Side-chain replacements in a minibinder against an SS18 N-terminal domain-containing protein

The target was the SS18 N-terminal domain-containing protein from Percomorphaceae.

Target sequence: MSVAFPSARPRTKGEVTPQSIQKMLDENHHLIQCIMDYQSKGKTAECTQYQQILHRNLVYLATIADSNQNMQSPPSHPSPTHTS

Starting binder sequence: MKEFEKKTSEEKKKEKKEIKKYFARFKRIFRRAKRIAKKSDGGSPNTKIIDTFIDHVEFIEKLLENSTDPEFVILILITLEKAFIKFVKKLKA

Predicted complex (target, then binder):
């Protein structure tokens, strides 16, 4: 049974904890506000760039949520060791 | 005149209804998950994570309203749903 990330360079923050997930979601929240601001100013190129980043972040969140990590417990030693 | 309006109005109504159905479904799931997390847990960060997911849905809804590329905004929403569903499954386990 093999678990592999996409070939892209994922943003690995070291540990998968409720706090690291919250930080990633907070970053997405800021991206959304920037996207809305650029959209209102008609800055289409920057709006598109940030939407692509937001989408990548959400794919990463879905990928790490798919690993066997328990989110209800206090943080413990999550050590996702993957080789591809 | 009415025939032209009926055709255009019907297509717009179908698209808006399908999108609204997606948002309503996800908001319902998110709010239920928030209630469960709030009740089952004393000071857990899971409640805050669910709140942030709800905020994402509300912002994306606003983005779609004025977007020049609504298909990509819908893709973002679908991806957010997948991430949230996987998160909620881990809450139950």
């Amino acid at each position: 049974m093999s678990v592999a990330f996409p070939s892209a360079r994922p943003r690995t923050k070291g540990e998968v904890t409720p706090q690291s997930i919250q930080k990633m979601l907070d970053e997405n929240h800021h991206l959304i506000q920037c996207i809305m601001d650029y959209q209102s100013k008609g800055k289409t190129a920057e709006c598109t760039q940030y939407q692509q980043i937001l989408h990548r972040n959400l794919v990463y969140l879905a990928t790490i949520a798919d690993s066997n990590q328990n989110m209800q417990s206090p943080p413990s030693h999550p050590s996702p060791t993957h080789t591809s | 005149m009415k025939e032209f309006e009926k055709k255009t109005s019907e297509e717009k109504k179908k698209e808006k209804k399908e999108i609204k159905k997606y948002f309503a479904r996800f908001k319902r799931i998110f709010r239920r998950a928030k209630r469960i997390a709030k009740k089952s847990d004393g000071g857990s960060p899971n409640t805050k994570i669910i709140d942030t997911f709800i905020d994402h849905v509300e912002f994306i809804e606003k983005l779609l309203e004025n977007s020049t590329d609504p298909e990509f905004v819908i893709l973002i929403l679908i991806t957010l749903e997948k991430a949230f569903i996987k998160f909620v499954k881990k809450l139950k386990a």

All structures and outcomes here were predicted rather than measured, and real binding may differ.

1. When aspartate 55 to alanine, histidine 56 to phenylalanine, serine 67 to asparagine and lysine 90 to asparagine were applied to the binder, predicted binding went down. His56 had rested against target Leu25, Asn28, His29 and Ile32, and Lys90 had hydrogen-bonded to the backbone of target Gln69, while Asp55 and Ser67 only grazed the target. The variant could not be placed reliably, and no single replacement could be blamed. The starting design remained the parent sequence.

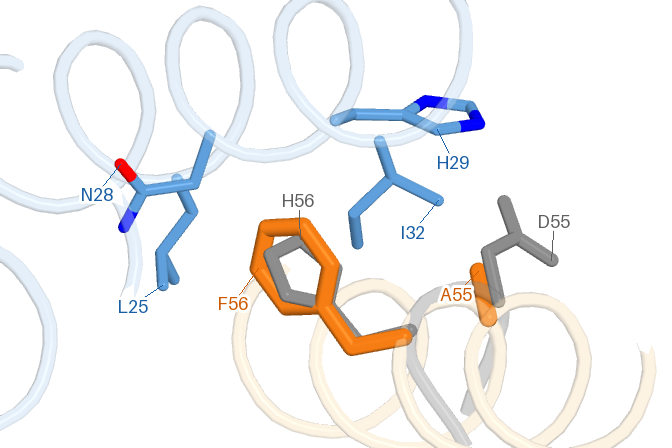
Histidine 56 to phenylalanine and aspartate 55 to alanine, with old side chains gray, new ones orange, and target Leu25, Asn28, His29 and Ile32 blue. These views use one predicted model apiece and draw its polar contacts as dashes; the text follows the consensus of the predictions, so the two can differ.

2. Together, valine 73 to isoleucine, leucine 80 to valine, lysine 86 to phenylalanine and alanine 93 to glutamate reduced predicted affinity. In binder helix 3, Leu80 had touched target Leu58, and Lys86 had formed a salt bridge with target Asp66. Valine has less reach and phenylalanine cannot pair with a carboxylate, so either may have contributed, but there was no dependable complex to inspect.

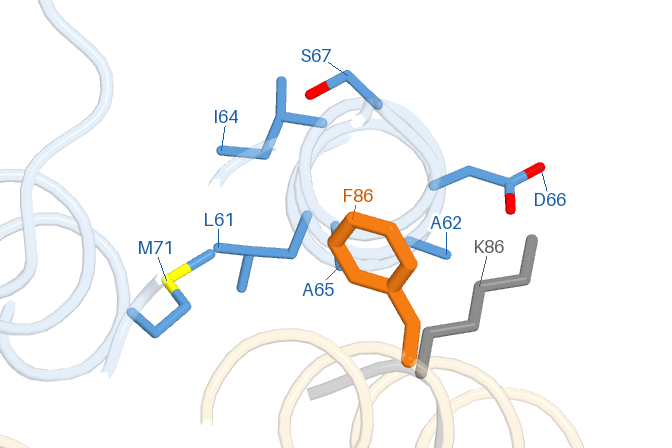
Lysine 86 to phenylalanine, overlaid on the parent's pose near target Ala62, Ala65 and Asp66.

3. Histidine 56 to phenylalanine alone yielded a binder expected to grip the target less firmly than the parent sequence. This isolated one replacement from step 1, and the binding mode was again uncertain. The site beside target Asn28 and His29 is partly polar and perhaps suited a larger, nonpolar ring poorly.

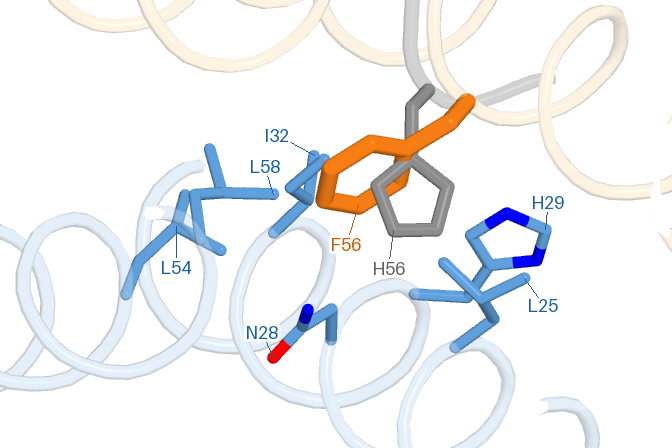
Histidine 56 to phenylalanine among target Leu25, Asn28, His29 and Ile32.

4. For the variant with proline 45 to arginine and alanine 93 to proline, the computed strength of binding shrank. Pro45, in binder helix 2, had lain against target Pro18, whereas loop residue Ala93 had no lasting partner. Trading a compact ring for a long, charged chain may have spoiled that nonpolar contact, though no trustworthy arrangement emerged to show it.

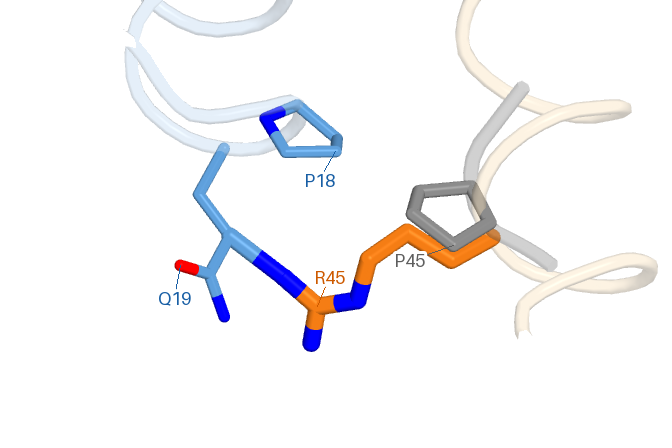
Proline 45 to arginine beside target Pro18 and Gln19.

5. For the binder carrying threonine 68 to phenylalanine and phenylalanine 72 to methionine, modelled association was disfavored relative to the parent sequence. Phe72, in helix 3, had covered target Gln51, Gln52 and His55, while Thr68 sat in a loop without a consistent target contact. The variant's placement was unresolved, so the contacts did not reveal which replacement mattered.

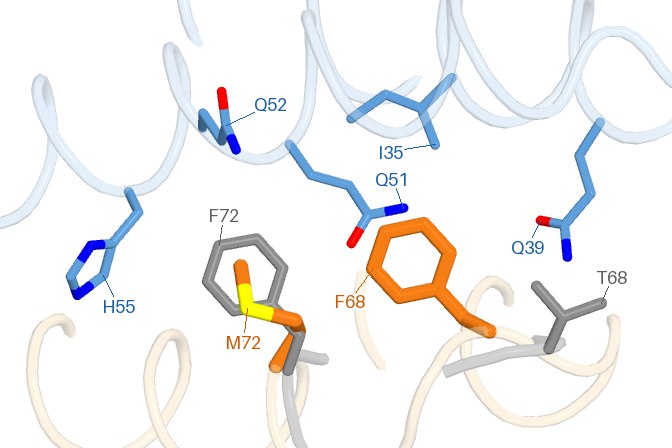
Phenylalanine 72 to methionine and threonine 68 to phenylalanine, with target Gln39, Gln51, Gln52 and His55.

6. Judged against the parent sequence, leucine 63 to phenylalanine conferred diminished predicted binding. Leu63, in helix 2, had met target Ile35. Both side chains are hydrophobic, which suggested a problem of size or shape, although the complex was too uncertain to demonstrate crowding.

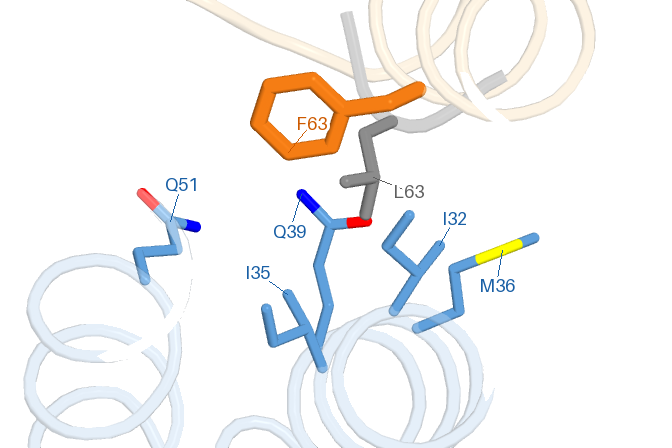
Leucine 63 to phenylalanine, overlaid on the parent's pose near target Ile35, Met36 and Gln39.

7. When asparagine 46 to tyrosine and lysine 90 to leucine were applied, predicted binding went up. Asn46 had only brushed target Pro18, but Tyr46 settled against it, as aromatic rings often do with proline. Leu90 gave up lysine's contacts with target Ala65, Gln69 and Met71, including the hydrogen bond, and leaned on target Asn68. Burial of nonpolar surface at either site may have outweighed that loss. Both replacements entered the parent sequence.

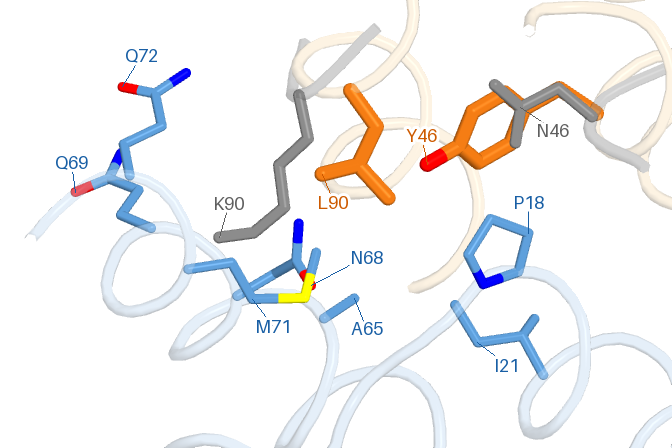
Lysine 90 to leucine and asparagine 46 to tyrosine, with target Pro18, Ala65, Asn68 and Gln69.

8. The leucine 63 to isoleucine replacement enhanced predicted affinity and was carried forward. Ile63 kept the contact with target Ile35 and the hydrogen bond from its own backbone to target Gln39, while exchanging target Gln51 for Met36. Binder Ile60 now reached target Ile32, binder Asn66 met target Gln39, and binder His56 hydrogen-bonded to the backbone of target Leu25. Taken with step 6, this suggested that a compact, beta-branched side chain seated helix 2 better than leucine or a ring.

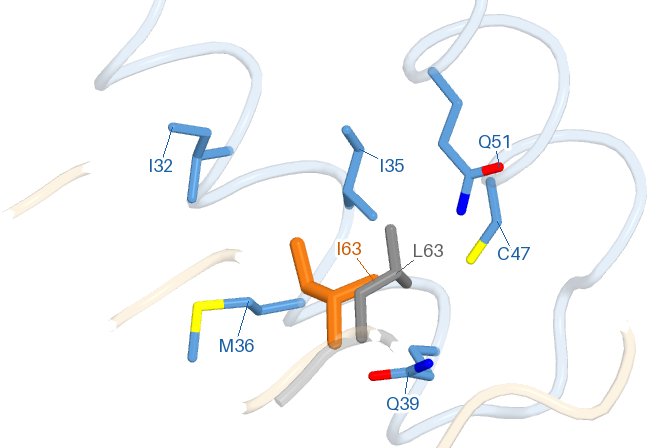
Leucine 63 to isoleucine among target Ile32, Ile35, Met36 and Gln39.

9. Histidine 56 to aspartate with phenylalanine 87 to valine yielded a binder expected to grip more firmly than the parent sequence. Asp56 stayed against target Ile32 and traded the bond to the target's Leu25 backbone for one to His29, whose imidazole is a natural partner for a carboxylate. Val87 kept target Ile21 and added Leu61, while binder Ile76 lost target His55. Either the polar pairing or the new aliphatic contact could explain the gain, and both replacements were kept.

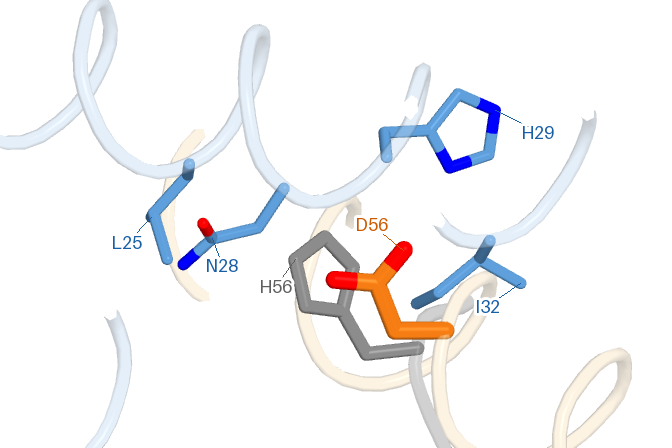
Histidine 56 to aspartate, with target Leu25, Asn28, His29 and Ile32.

10. For the variant with phenylalanine 59 to arginine, isoleucine 60 to threonine, leucine 75 to methionine and leucine 80 to proline, computed binding strength shrank sharply. Phe59 and Ile60 had both covered target Ile32, with Phe59 also on His29 and Met36. Binder Leu75 and Leu80 had met target His55 and Leu58, respectively. No credible complex emerged. Polar groups facing a hydrophobic patch and a proline inside helix 3 were both plausible causes.

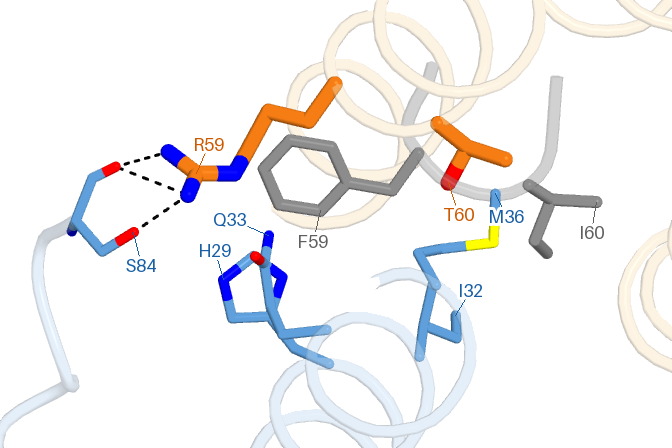
Phenylalanine 59 to arginine and isoleucine 60 to threonine, near target His29, Ile32 and Met36.

11. For the binder carrying lysine 62 to proline, modelled association was strongly disfavored relative to the parent sequence. Lys62 had rested on target Met36, and the variant could not be positioned with any certainty. Proline lacks the amide hydrogen that a helix needs, so distortion of helix 2 seemed a likelier cause than the loss of that contact alone.

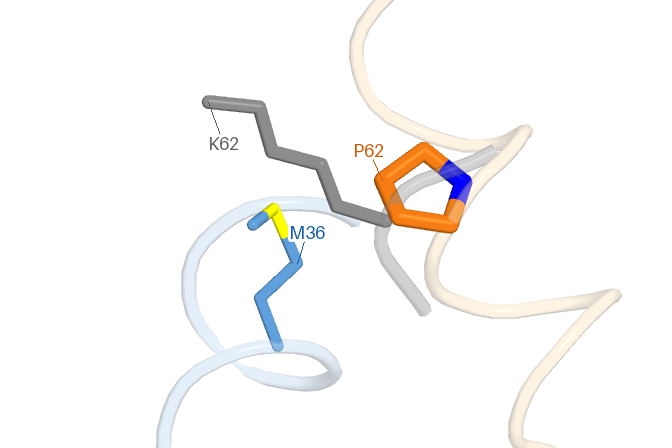
Lysine 62 to proline beside target Met36.

12. Judged against the parent sequence, lysine 48 to arginine, phenylalanine 59 to leucine, isoleucine 60 to leucine and lysine 62 to isoleucine conferred improved predicted binding. Leu59 retained target Ile32 and Met36 but left His29, while binder Leu60 and Ile62 stayed on target Ile32 and Met36, respectively. Arg48 only skimmed target Gln22, where lysine had rested, and binder Ile49 lost target Pro18 and Gln22. These contacts did not explain the gain, though the aliphatic side chains may have fitted the patch more closely. All four replacements joined the parent sequence.

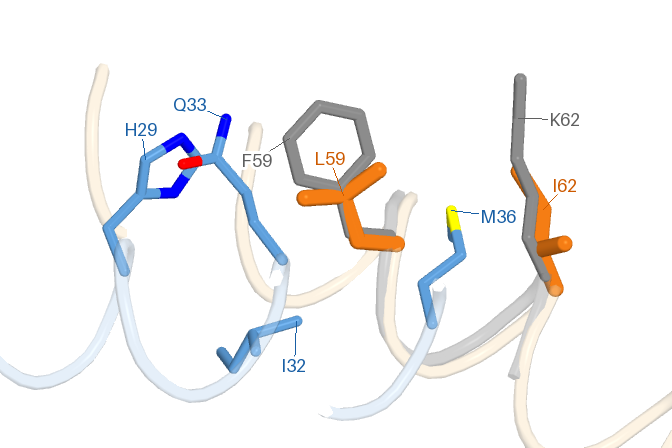
Phenylalanine 59 to leucine and lysine 62 to isoleucine, with target His29, Ile32 and Met36.

13. When aspartate 56 to glutamate and phenylalanine 72 to tryptophan were applied, predicted binding went down steeply. Glu56 still touched target His29 and Ile32 but lacked the hydrogen bond. Trp72 kept target Gln51 and moved from Gln52 and His55 to Ile35 and Leu54, while binder Ile76 lost target Gln51. The longer acid may have misplaced its carboxylate, or the larger ring may have disturbed nearby packing.

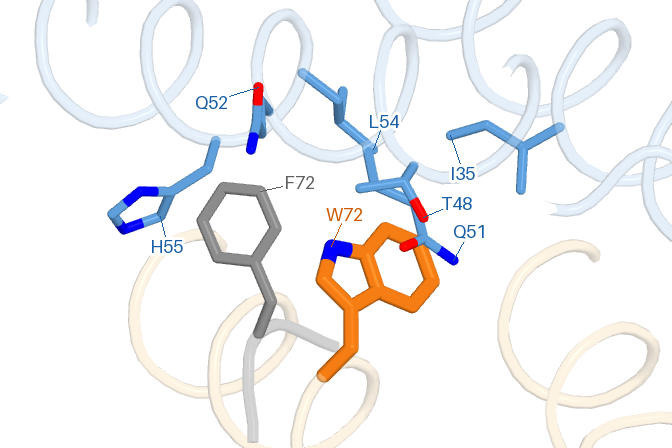
Phenylalanine 72 to tryptophan among target Ile35, Gln51, Gln52, Leu54 and His55.

14. The phenylalanine 72 to arginine replacement was roughly neutral for predicted affinity and was not adopted. Arg72 held target Gln51 but released Gln52 and His55. Meanwhile, binder Ile76 regained target His55, and binder Ile49 regained target Pro18 and Gln22. This polar stretch of the target apparently did not require an aromatic partner.

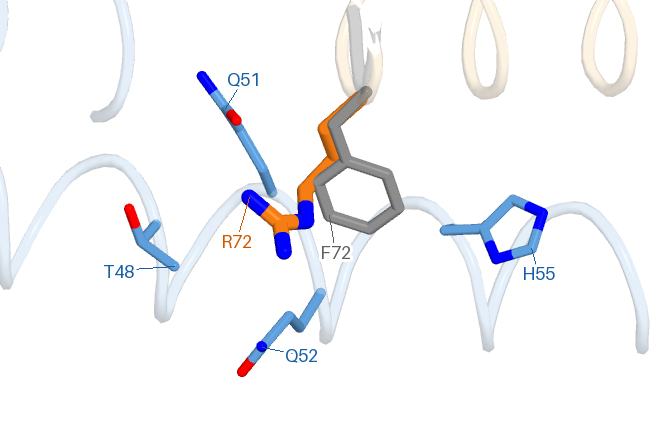
Phenylalanine 72 to arginine near target Thr48, Gln51, Gln52 and His55.

15. Phenylalanine 72 to isoleucine with leucine 91 to tyrosine yielded a binder expected to grip about as firmly as the parent sequence, which was retained. Like arginine, Ile72 touched only target Gln51, and Tyr91 took over leucine's contact with target Pro18. Both positions seemed tolerant, although opposing effects could have cancelled.

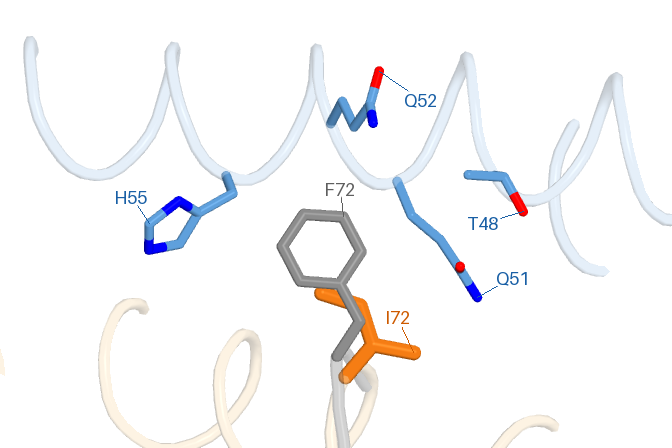
Phenylalanine 72 to isoleucine near target Thr48, Gln51, Gln52 and His55.

16. For the threonine 68 to glutamate variant, computed binding strength persisted at about the same level. Neither side chain engaged the target consistently from this loop, which probably explained why the added charge mattered little. Binder Ile49 again recovered target Pro18 and Gln22 without evident benefit, and the parent sequence was unchanged.

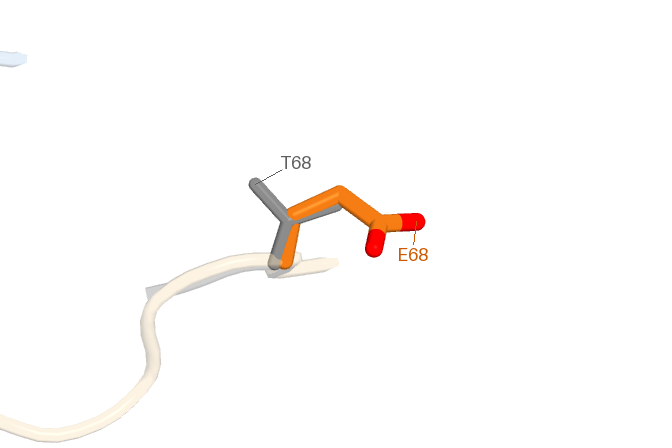
Threonine 68 to glutamate, with no target residue near enough to be drawn.

17. For the binder carrying aspartate 56 to tryptophan, leucine 75 to tyrosine, threonine 79 to tyrosine and lysine 86 to asparagine, modelled association was strongly disfavored relative to the parent sequence. The hydrogen bonds from Asp56 to target His29 and from Thr79 to target His55 disappeared, as did the salt bridge from Lys86 to target Asp66. Trp56 and Asn86 bonded instead to the target backbone at Leu25 and Ala62, Tyr75 scarcely reached target His55, and the binder shifted. Added bulk and lost polar pairings may both have contributed.

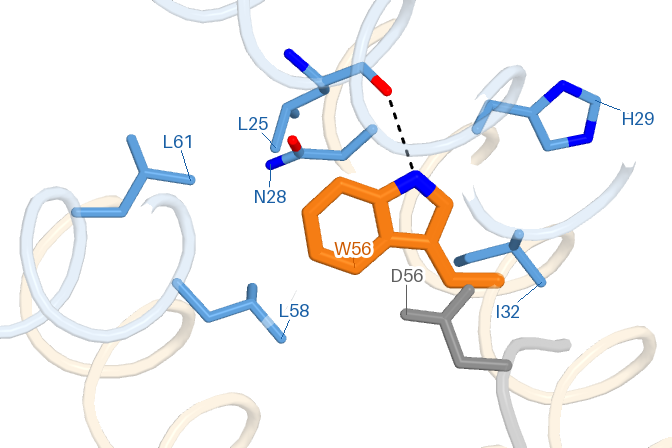
Aspartate 56 to tryptophan among target Leu25, His29, Ile32 and Leu58.

The best design was the parent sequence from step 12, which combined the replacements of steps 7, 8, 9 and 12. It was predicted to bind far better than the start, and its interface was modelled with confidence.

Final binder sequence: MKEFEKKTSEEKKKEKKEIKKYFARFKRIFRRAKRIAKKSDGGSPYTRIIDTFIDDVELLEIILENSTDPEFVILILITLEKAFIKVVKLLKA

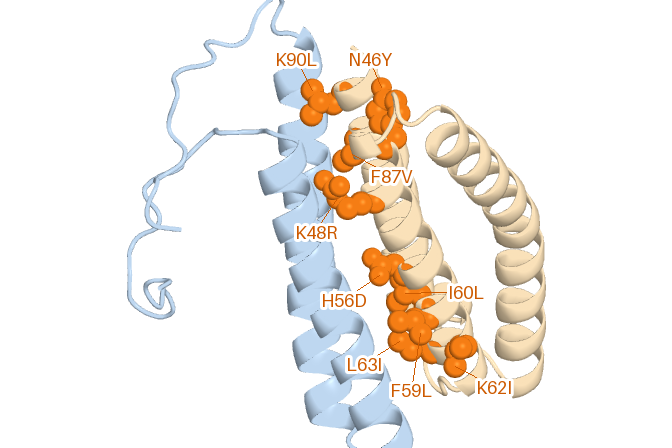
The whole final complex, with the target pale blue, the binder pale orange and side chains that differ from the start as orange spheres.

The predictions favored two helices presenting a largely aliphatic face. On binder helix 2, Ile49, Thr52 and Phe53 covered target Leu25, while leucines at 59 and 60 and isoleucines at 62 and 63 covered the target's Ile32, Ile35 and Met36 patch. On helix 3, Ile76, Leu80, Ala83 and Val87 followed target Leu54, Leu58, Leu61 and Ala62, and binder Leu90 met target Val16, Ala65, Asn68 and Gln69. Of the retained replacements, only Ile63 was tested alone.

The favored polar partners were a short acid at 56 for target His29, threonine at 79 for target His55 and lysine at 86 for target Asp66, although their individual contributions were not isolated. Binder position 72 tolerated arginine, and loop position 68 tolerated glutamate. The predictions argued against phenylalanine at 56 or 63 and proline in the middle of an interface helix. Less directly, they disfavored polar residues facing target Ile32 and bulky rings in place of the polar partners.